The target was mitochondrial glutaredoxin-2 from Macrostomum lignano.

Target sequence: TKFLCSQKIATMASGDTRNWIEEKIASNKVMMFSKSSCPFCTMAKKALDSCGIAYTVEEIEKRKDCSNIQDTLCSMTKSRTVPQVFINGKYIGGGTETKALADQGKLKALVNG

Starting antibody Fv, numbered sequentially along each chain: VH: QVQLVQSGAEVKKPGASVKVSCKASGYTFTRYAIHWVRQAPGQGLEWMGWIRPINNRTNFAQIFQGRVTLTRDTSISTAYMDLNRLKSDDTAVYYCARDRSKMGGPLNYAMDVWGAGTTVTVSS VL: DIQMTQSPSSLSASVGDRVTITCQASQDIIKFLNWYQQQPGKAPKLLIYDATSLETGVPSRFSGSGSGTDFTFTISSLQPEDIGTYYCQQSLDGRTFGGGTKLEIK

Folding the sequences together gives this model.
């Protein structure tokens, strides 16, 4: 739907939010934007845990700028949902994609790359 | 136009060091990683390592650990590759190449824009 | 280390021919495989990324297929400007290039 990835929202007010997101994904080898009660976020965390991979999580549901963060992520990745998982500054997907890479035994190699 | 312009050819003796520069233009240098790849005469391509946009994080192929240093100067949009303790089999063309996916973009490590290469000759 | 075995090492073909080059990975690399062309005296050029995706500006006669360990690169109708060496490159664990396939035009 058009609501999900509006470039206008990200452009209008979000320079600081985009910079913050970029700093997080660049500073952390594995970075996840998450909501703590989200089942797909739990799926991603379990996948990473099962591979022994350290990761940084930003839980966004209680933040005043939660919607702005999701809108900015949408402009970057074409998805507004959580989780959004980044490895070495690059987007790999959400919970389903993270679990698939873990199940294939390939997630650790991507992290170490 | 997106370009990577590399420094000129170098002739070095065994034991010396070389520093190759790679100046970027036509895109936002700070949002893309730079890879370094070499090619010995008559041989294939060999990945050396890469340097990422923020915090100058680097990774190297195992055979280059301890001999190669990758740096960059964002004020002049230039990446550098330093190779020390040169040996004759380091004679090669050295390429810089831009990672196709900008920061936050889809994970892949394809190299979409390449410099023209810098010939380094190591001879006694 | 993931090794990439590329076949054939060289080949000659006529303009208009269909050309097929294969690349085999020593372990499952899913679709983390890229193809490059290097014309004589020039830097490599990205043709295909993620096994099947055609890079912008690359002619549609070039294509890639496969996943897992077996990958194929195809030129549907060979043109004179396609002379050069073609390399596959895995991007799952490190970045390993195949040995190359030298393509000559008869």
């Amino acid at each position: 739907t058009k609501f999900l990835c509006s470039q206008k929202i990200a452009t209008m007010a979000s320079g600081d939010t985009r910079n913050w997101i970029e700093e997080k994904i660049a500073s952390n080898k594995v970075m996840m934007f998450s909501k703590s009660s989200c089942p797909f976020c739990t799926m991603a965390k379990k996948a990473l845990d099962s591979c022994g991979i350290a990761y940084t999580v930003e839980e966004i549901e209680k933040r005043k700028d939660c919607s702005n963060i999701q809108d900015t992520l949408c402009s970057m990745t074409k998805s507004r949902t959580v989780p959004q998982v980044f490895i070495n500054g690059k987007y790999i997907g959400g919970g389903t994609e993270t679990k698939a890479l873990a199940d294939q035994g390939k997630l650790k190699a991507l992290v170490n790359g | 136009q997106v370009q990577l312009v590399q420094s000129g050819a170098e002739v070095k003796k065994p034991g010396a060091s070389v520093k190759v520069s790679c100046k970027a233009s036509g895109y936002t240098f700070t949002r893309y990683a730079i890879h370094w790849v070499r090619q010995a005469p008559g041989q294939g391509l060999e990945w050396m390592g890469w340097i990422r946009p923020i915090n100058n994080r680097t990774n190297f192929a195992q055979i280059f650990q301890g001999r190669v240093t990758l740096t960059r100067d964002t004020s002049i949009s230039t990446a550098y590759m330093d190779l020390n303790r040169l040996k004759s089999d380091d004679t090669a063309v050295y390429y810089c190449a831009r990672d196709r996916s900008k920061m936050g973009g889809p994970l892949n490590y394809a190299m979409d824009v390449w410099g023209a290469g810098t010939t380094v000759t190591v001879s006694s | 280390d993931i090794q990439m075995t590329q076949s054939p090492s060289s080949l000659s073909a006529s303009v208009g021919d269909r050309v097929t080059i294969t690349c085999q990975a020593s372990q499952d690399i899913i679709k983390f495989l890229n193809w490059y062309q290097q014309q004589p005296g020039k830097a490599p050029k990205l043709l295909i990324y993620d096994a099947t995706s055609l890079e912008t500006g690359v002619p549609s006669r070039f294509s890639g297929s496969g996943s897992g360990t077996d990958f194929t690169f195809t030129i549907s109708s060979l043109q004179p400007e396609d002379i050069g060496t073609y390399y596959c490159q895995q991007s799952l664990d490190g970045r390993t290039f195949g040995g190359g396939t030298k393509l000559e035009i008869k």

All structures and binding effects described here were computed, and none was measured.

## Step 1: Two CDR-H3 positions

Versus the running best, at this point the starting design, the heavy-chain Ser101→Pro + Leu107→Val variant was predicted to be a far weaker binder. Ser101 had made a backbone hydrogen bond to target Lys90. Leu107 had lain against target Ile87, Lys90 and Ile92, pairing its backbone with Tyr91. The variant could not be placed reliably on the target. Proline lacks a backbone NH and valine has a shorter reach, so either might have unsettled the loop.

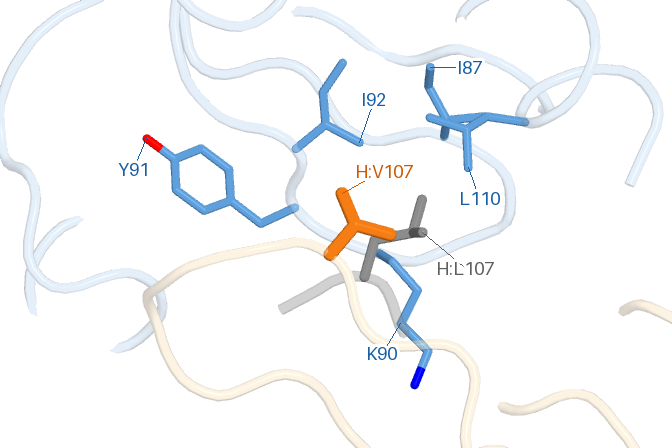
Heavy-chain Leu107→Val near target Ile87, Lys90, Tyr91, Ile92 and Leu110, with the old side chain gray, the new one orange and target residues blue. The close-ups each come from a single predicted structure, whose polar contacts are dashed; a bond that most other predictions lack is treated as absent in the text.

## Step 2: Heavy-chain 31 and 109

With heavy-chain Arg31→Lys + Tyr109→Gln, the predicted affinity fell sharply. Lys31 kept both the salt bridge to target Glu22 and the like-charged neighbor, Arg18. Gln109 gave up tyrosine's hydrogen bond to target Asn88 and only grazed Lys90. Hydrogen bonds from heavy-chain Arg57 and Ser101 also disappeared, so the cost could not be pinned on one contact.

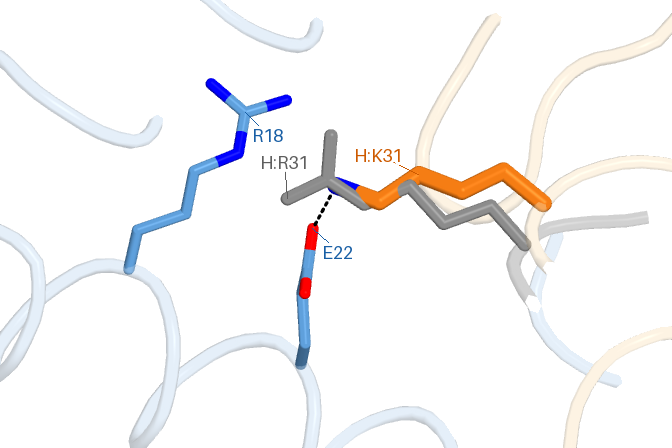
Heavy-chain Arg31→Lys beside target Arg18 and Glu22.

## Step 3: Heavy-chain 103 and light-chain 30

On this prediction, heavy-chain Met103→Leu + light-chain Ile30→Leu made binding stronger. In CDR-H3, methionine had rested on target helix residues Glu22 and Ile25, and leucine added Ala26 and Gly89. Its branched end may have filled that patch better. In CDR-L1, Leu30 kept isoleucine's contacts with target Gln104 and Lys106. Both mutations were carried forward.

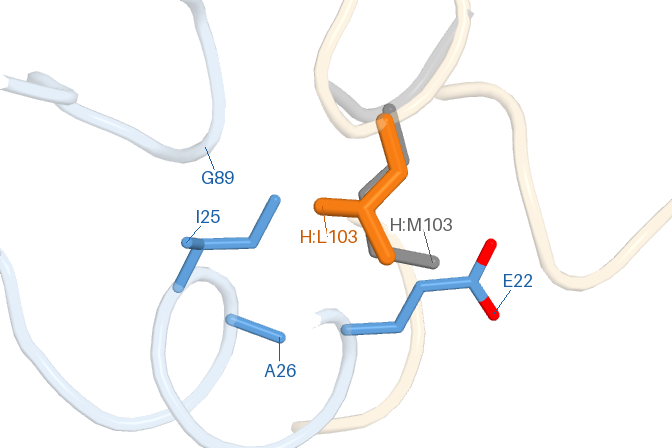
Heavy-chain Met103→Leu among target Glu22, Ile25, Ala26 and Gly89.

## Step 4: Two prolines, a glycine and a reversion

The variant with heavy-chain Asn56→Gly + Ser101→Pro + Leu103→Pro + light-chain Leu30→Ile probably bound far more weakly than the running best. No dependable binding position emerged. Asn56 had made no lasting contact, and Ile30 merely restored the starting residue. The prolines were likelier causes, since they constrained the backbone where Ser101 had held target Lys90 and Leu103 had met the helix.

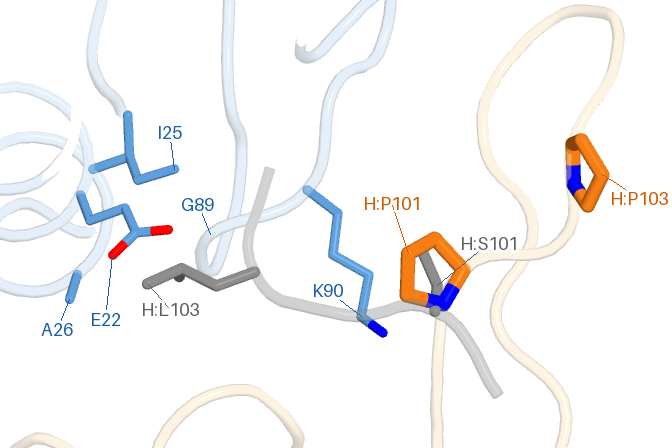
Heavy-chain Leu103→Pro + Ser101→Pro, laid onto the earlier design's pose, near target Glu22, Ile25, Ala26, Gly89 and Lys90.

## Step 5: Two asparagines

With heavy-chain Ile54→Asn + Gly105→Asn, the computed affinity dropped steeply. Ile54, in CDR-H2, had leaned on target Glu22 and Ala26, while Gly105 had bonded backbone to backbone with Tyr91. The variant's placement was uncertain. Glycine allows backbone angles and close approaches that other residues resist, which may have mattered at 105, though position 54 also lost its nonpolar character.

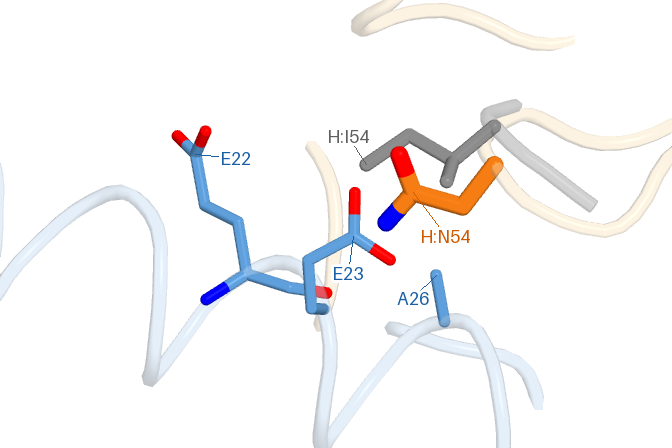
Heavy-chain Ile54→Asn, laid onto the earlier design's pose, near target Glu22, Glu23 and Ala26.

## Step 6: Four mutations across three loops

Heavy-chain Arg52→Lys + Asp99→Thr + Pro106→Ser + light-chain Leu92→Phe made predicted binding much weaker. The antibody settled in a different pose. Position 52 left target Asn88 for a hydrogen bond to Asn19 and a salt bridge to Glu22. Thr99 lost the salt bridge to target Lys90, and Ser106 brushed Trp20. Light-chain Phe92 left target Lys106 and Leu110 for faint contacts elsewhere. The new polar bonds apparently did not make up for leaving the original site.

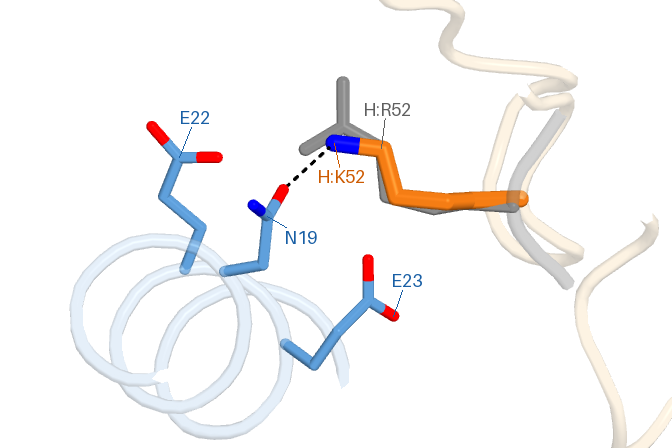
Heavy-chain Arg52→Lys, with the old binder laid onto the new pose, near target Asn19, Glu22 and Glu23.

## Step 7: Heavy-chain 31 and 99

Versus the running best, the heavy-chain Arg31→Phe + Asp99→Gly variant was probably about as good a binder. Phe31 still touched target Glu22 but without a salt bridge, and Gly99 no longer reached Lys90. Losing two salt bridges thus cost little overall, perhaps because exposed ion pairs compete with water, or because the repulsion from target Arg18 went too. The running best was kept.

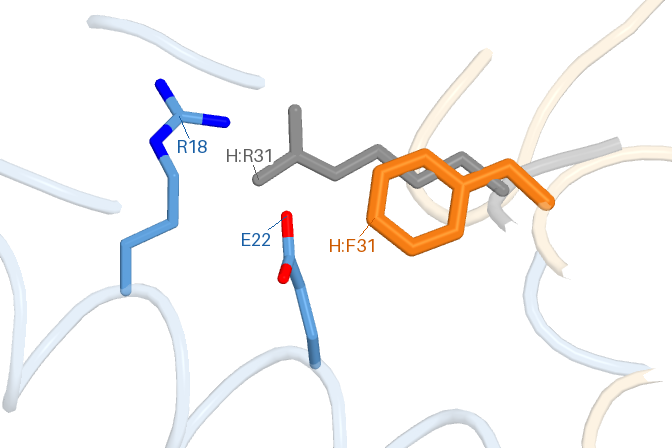
Heavy-chain Arg31→Phe beside target Arg18 and Glu22.

## Step 8: CDR-H2 and CDR-H3 together

With heavy-chain Ile54→Ser + Asn55→Arg + Gly104→Asp + Pro106→Ala, the modelled affinity fell a long way. Ile54 and Asn55 had both engaged target Ala26, Gly104 had bonded to the backbone of Gly89, and Pro106 had only skimmed the surface. No trustworthy complex was obtained. A charge at the closely held position 104 was one plausible cause among four.

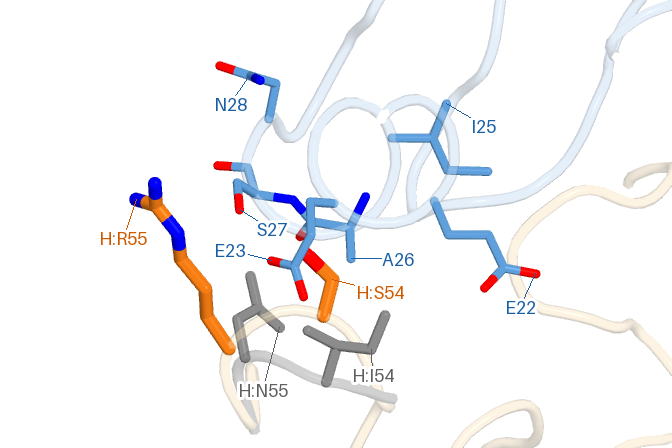
Heavy-chain Ile54→Ser + Asn55→Arg, laid onto the earlier design's pose, near target Glu22, Ala26 and Ser27.

## Step 9: Heavy-chain 52 and 104

On this prediction, heavy-chain Arg52→Tyr + Gly104→Ile weakened binding. Tyr52 still hydrogen-bonded to target Asn88, through that residue's backbone, and also touched Gly89. Ile104 kept the backbone bond to target Gly89 and added contacts with Glu22, Ile25, Met76 and Phe86. These gains did not explain the result, though a β-branched residue may have strained a loop shape suited to glycine.

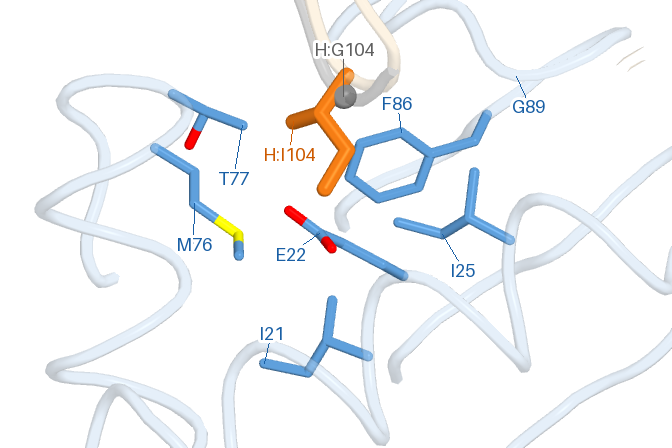
Heavy-chain Gly104→Ile among target Glu22, Ile25, Met76, Phe86 and Gly89.

## Step 10: Heavy-chain 56 and 107

The heavy-chain Asn56→Gly + Leu107→Ile variant was probably a stronger binder than the running best. Neither residue at 56 held the target. Ile107 kept the backbone bond to target Tyr91 and extended its contacts from Lys90 and Ile92 to Ile87, Tyr91 and Leu110. Isoleucine favors extended backbones, which may have suited pairing with this strand, although Gly56 could have helped indirectly. Both were kept, even though heavy-chain Ile54 lost its contacts.

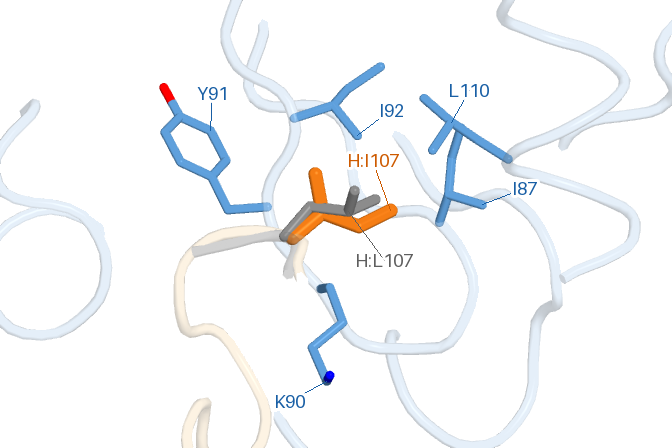
Heavy-chain Leu107→Ile among target Ile87, Lys90, Tyr91, Ile92 and Leu110.

## Step 11: Heavy-chain 106 and light-chain 28

With heavy-chain Pro106→Val + light-chain Asp28→Gln, the expected affinity fell. Val106, like proline, hardly met the target, and Gln28 preserved the contact and backbone hydrogen bond with target Lys106. Three other heavy-chain contacts lapsed, including that of Ile107 with target Leu110. Proline may have braced CDR-H3, or aspartate's charge may have suited the nearby lysine.

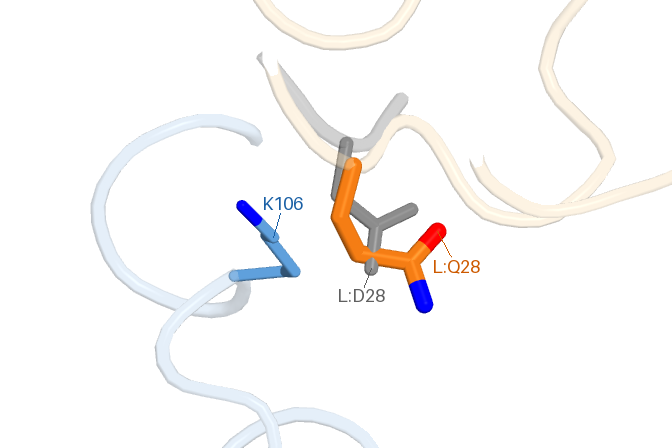
Light-chain Asp28→Gln beside target Lys106.

## Step 12: Three heavy-chain positions and CDR-L3

Heavy-chain Arg52→Ile + Asp99→Glu + Tyr109→Leu + light-chain Gly94→Lys strengthened predicted binding. Ile52 gave up hydrogen bonds to target Ala26 and Asn88, and Leu109 gave up one to Asn88. Glu99 kept the salt bridge to target Lys90, while light-chain Lys94 only brushed Asn112 and Gly113.

The new bonds came from unchanged neighbors: heavy-chain Arg57 reached target Asn88, and Ser101 gained another to Lys90. Removing two long side chains may have made room for Arg57, but no mutation was isolated. All four were carried forward.

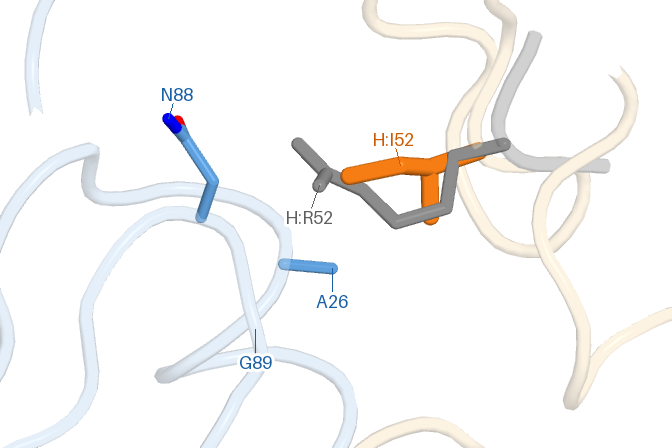
Heavy-chain Arg52→Ile near target Ala26, Asn88 and Gly89.

## Step 13: Heavy-chain 57, 59 and 104, light-chain 95

Versus the running best, heavy-chain Arg57→Gly + Asn59→Thr + Gly104→Asp + light-chain Arg95→Lys probably gave a much weaker binder. Arg57 had bridged target Ala26 and Asn88, while Asn59 and light-chain Arg95 had bonded to the backbone at the target's C-terminal end. As in step 8, a variant carrying Asp104 could not be positioned with confidence. Burying a carboxylate near target Ile25, Met76 and Phe86 would plausibly be costly.

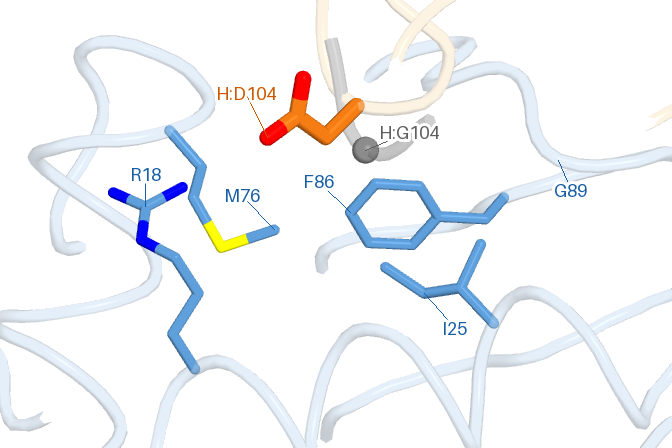
Heavy-chain Gly104→Asp near target Ile25, Met76, Phe86 and Gly89.

## Step 14: Heavy-chain 57 and light-chain 32

With heavy-chain Arg57→Asp + light-chain Phe32→Leu, the computed affinity declined. Aspartate, short and unable to donate side-chain hydrogen bonds, lost arginine's hold on target Ala26, Lys29 and Asn88. Leu32 scarcely reached target Leu110, which the larger ring had covered. Heavy-chain Ile107 also lost its backbone bond to target Tyr91. Any of these losses could have contributed.

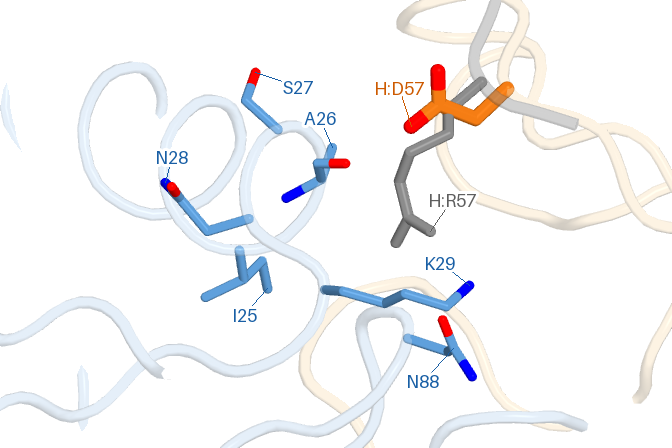
Heavy-chain Arg57→Asp near target Ala26, Lys29 and Asn88.

## Step 15: Heavy-chain 57, 59 and 109, light-chain 30

On this prediction, heavy-chain Arg57→Lys + Asn59→Tyr + Leu109→Phe + light-chain Leu30→Met made binding weaker. Lys57 bonded only to the backbone of target Ser27. Tyr59 took over Lys29 and Asn88 on the target but lost the backbone bonds to Asn112 and Gly113, and light-chain Arg95 lost its own bond to Gly113. Phe109 pressed against target Lys90, and Met30 added Leu101. The extra packing seemingly did not repay the lost hydrogen bonds.

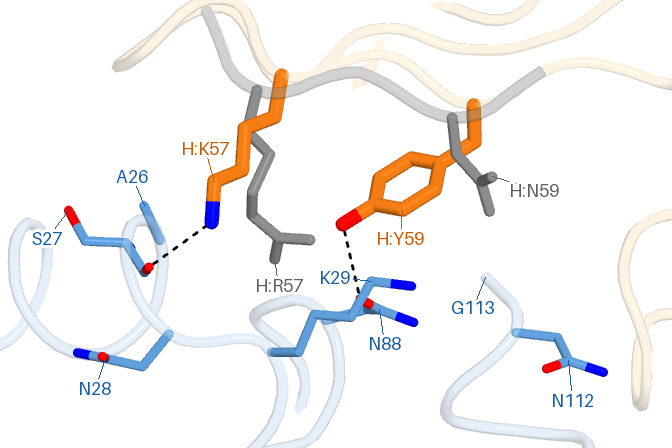
Heavy-chain Arg57→Lys + Asn59→Tyr near target Ser27, Lys29, Asn88, Asn112 and Gly113.

## The overall best design

The step 12 design, which also carried the mutations of steps 3 and 10, was the best. It had a confidently modelled interface and was predicted to bind far more strongly than the start.

Final sequence: VH: QVQLVQSGAEVKKPGASVKVSCKASGYTFTRYAIHWVRQAPGQGLEWMGWIIPINGRTNFAQIFQGRVTLTRDTSISTAYMDLNRLKSDDTAVYYCARERSKLGGPINLAMDVWGAGTTVTVSS VL: DIQMTQSPSSLSASVGDRVTITCQASQDILKFLNWYQQQPGKAPKLLIYDATSLETGVPSRFSGSGSGTDFTFTISSLQPEDIGTYYCQQSLDKRTFGGGTKLEIK

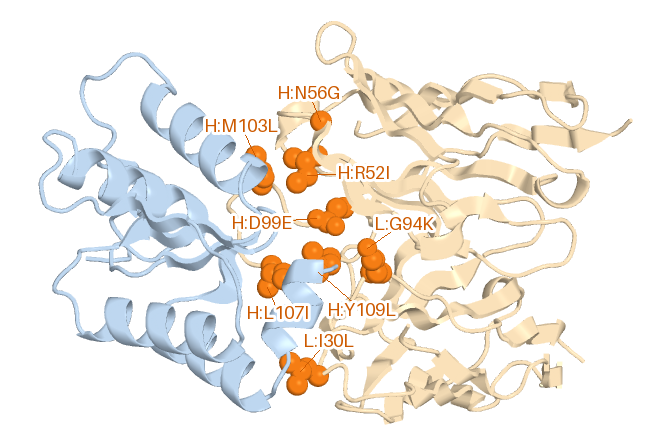
The whole final complex, with the target pale blue, the binder pale orange and side chains that differ from the start as orange spheres.

## What the predictions favored

Mutations always came in groups, so preferences at single positions remained inferences. At the center, the predictions favored CDR-H3 pairing its backbone with target Gly89, Lys90 and Tyr91. That meant heavy-chain Ser101, glycines at 104 and 105, and Pro106, with branched nonpolar side chains on either side: Leu103 against the target helix at Ile25 and Ala26, and Ile107 along the strand.

Around this core, they favored hydrogen bonds from heavy-chain Arg57 to target Ala26 and Asn88, and from heavy-chain Asn59 and light-chain Arg95 to the target's C-terminal end. Aliphatic residues were acceptable at heavy-chain 52 and 109. Light-chain Leu30, Phe32 and Leu92 supplied nonpolar cover for the target helix from Gln104 to Leu110, with light-chain Asp28 beside Lys106. The salt bridges from heavy-chain 31 and 99 appeared less essential.

The predictions argued against new prolines at heavy-chain 101 or 103, replacing either CDR-H3 glycine (especially with aspartate at 104), polar residues at heavy-chain 54, and trading Arg57 and its neighbors' hydrogen bonds for extra packing.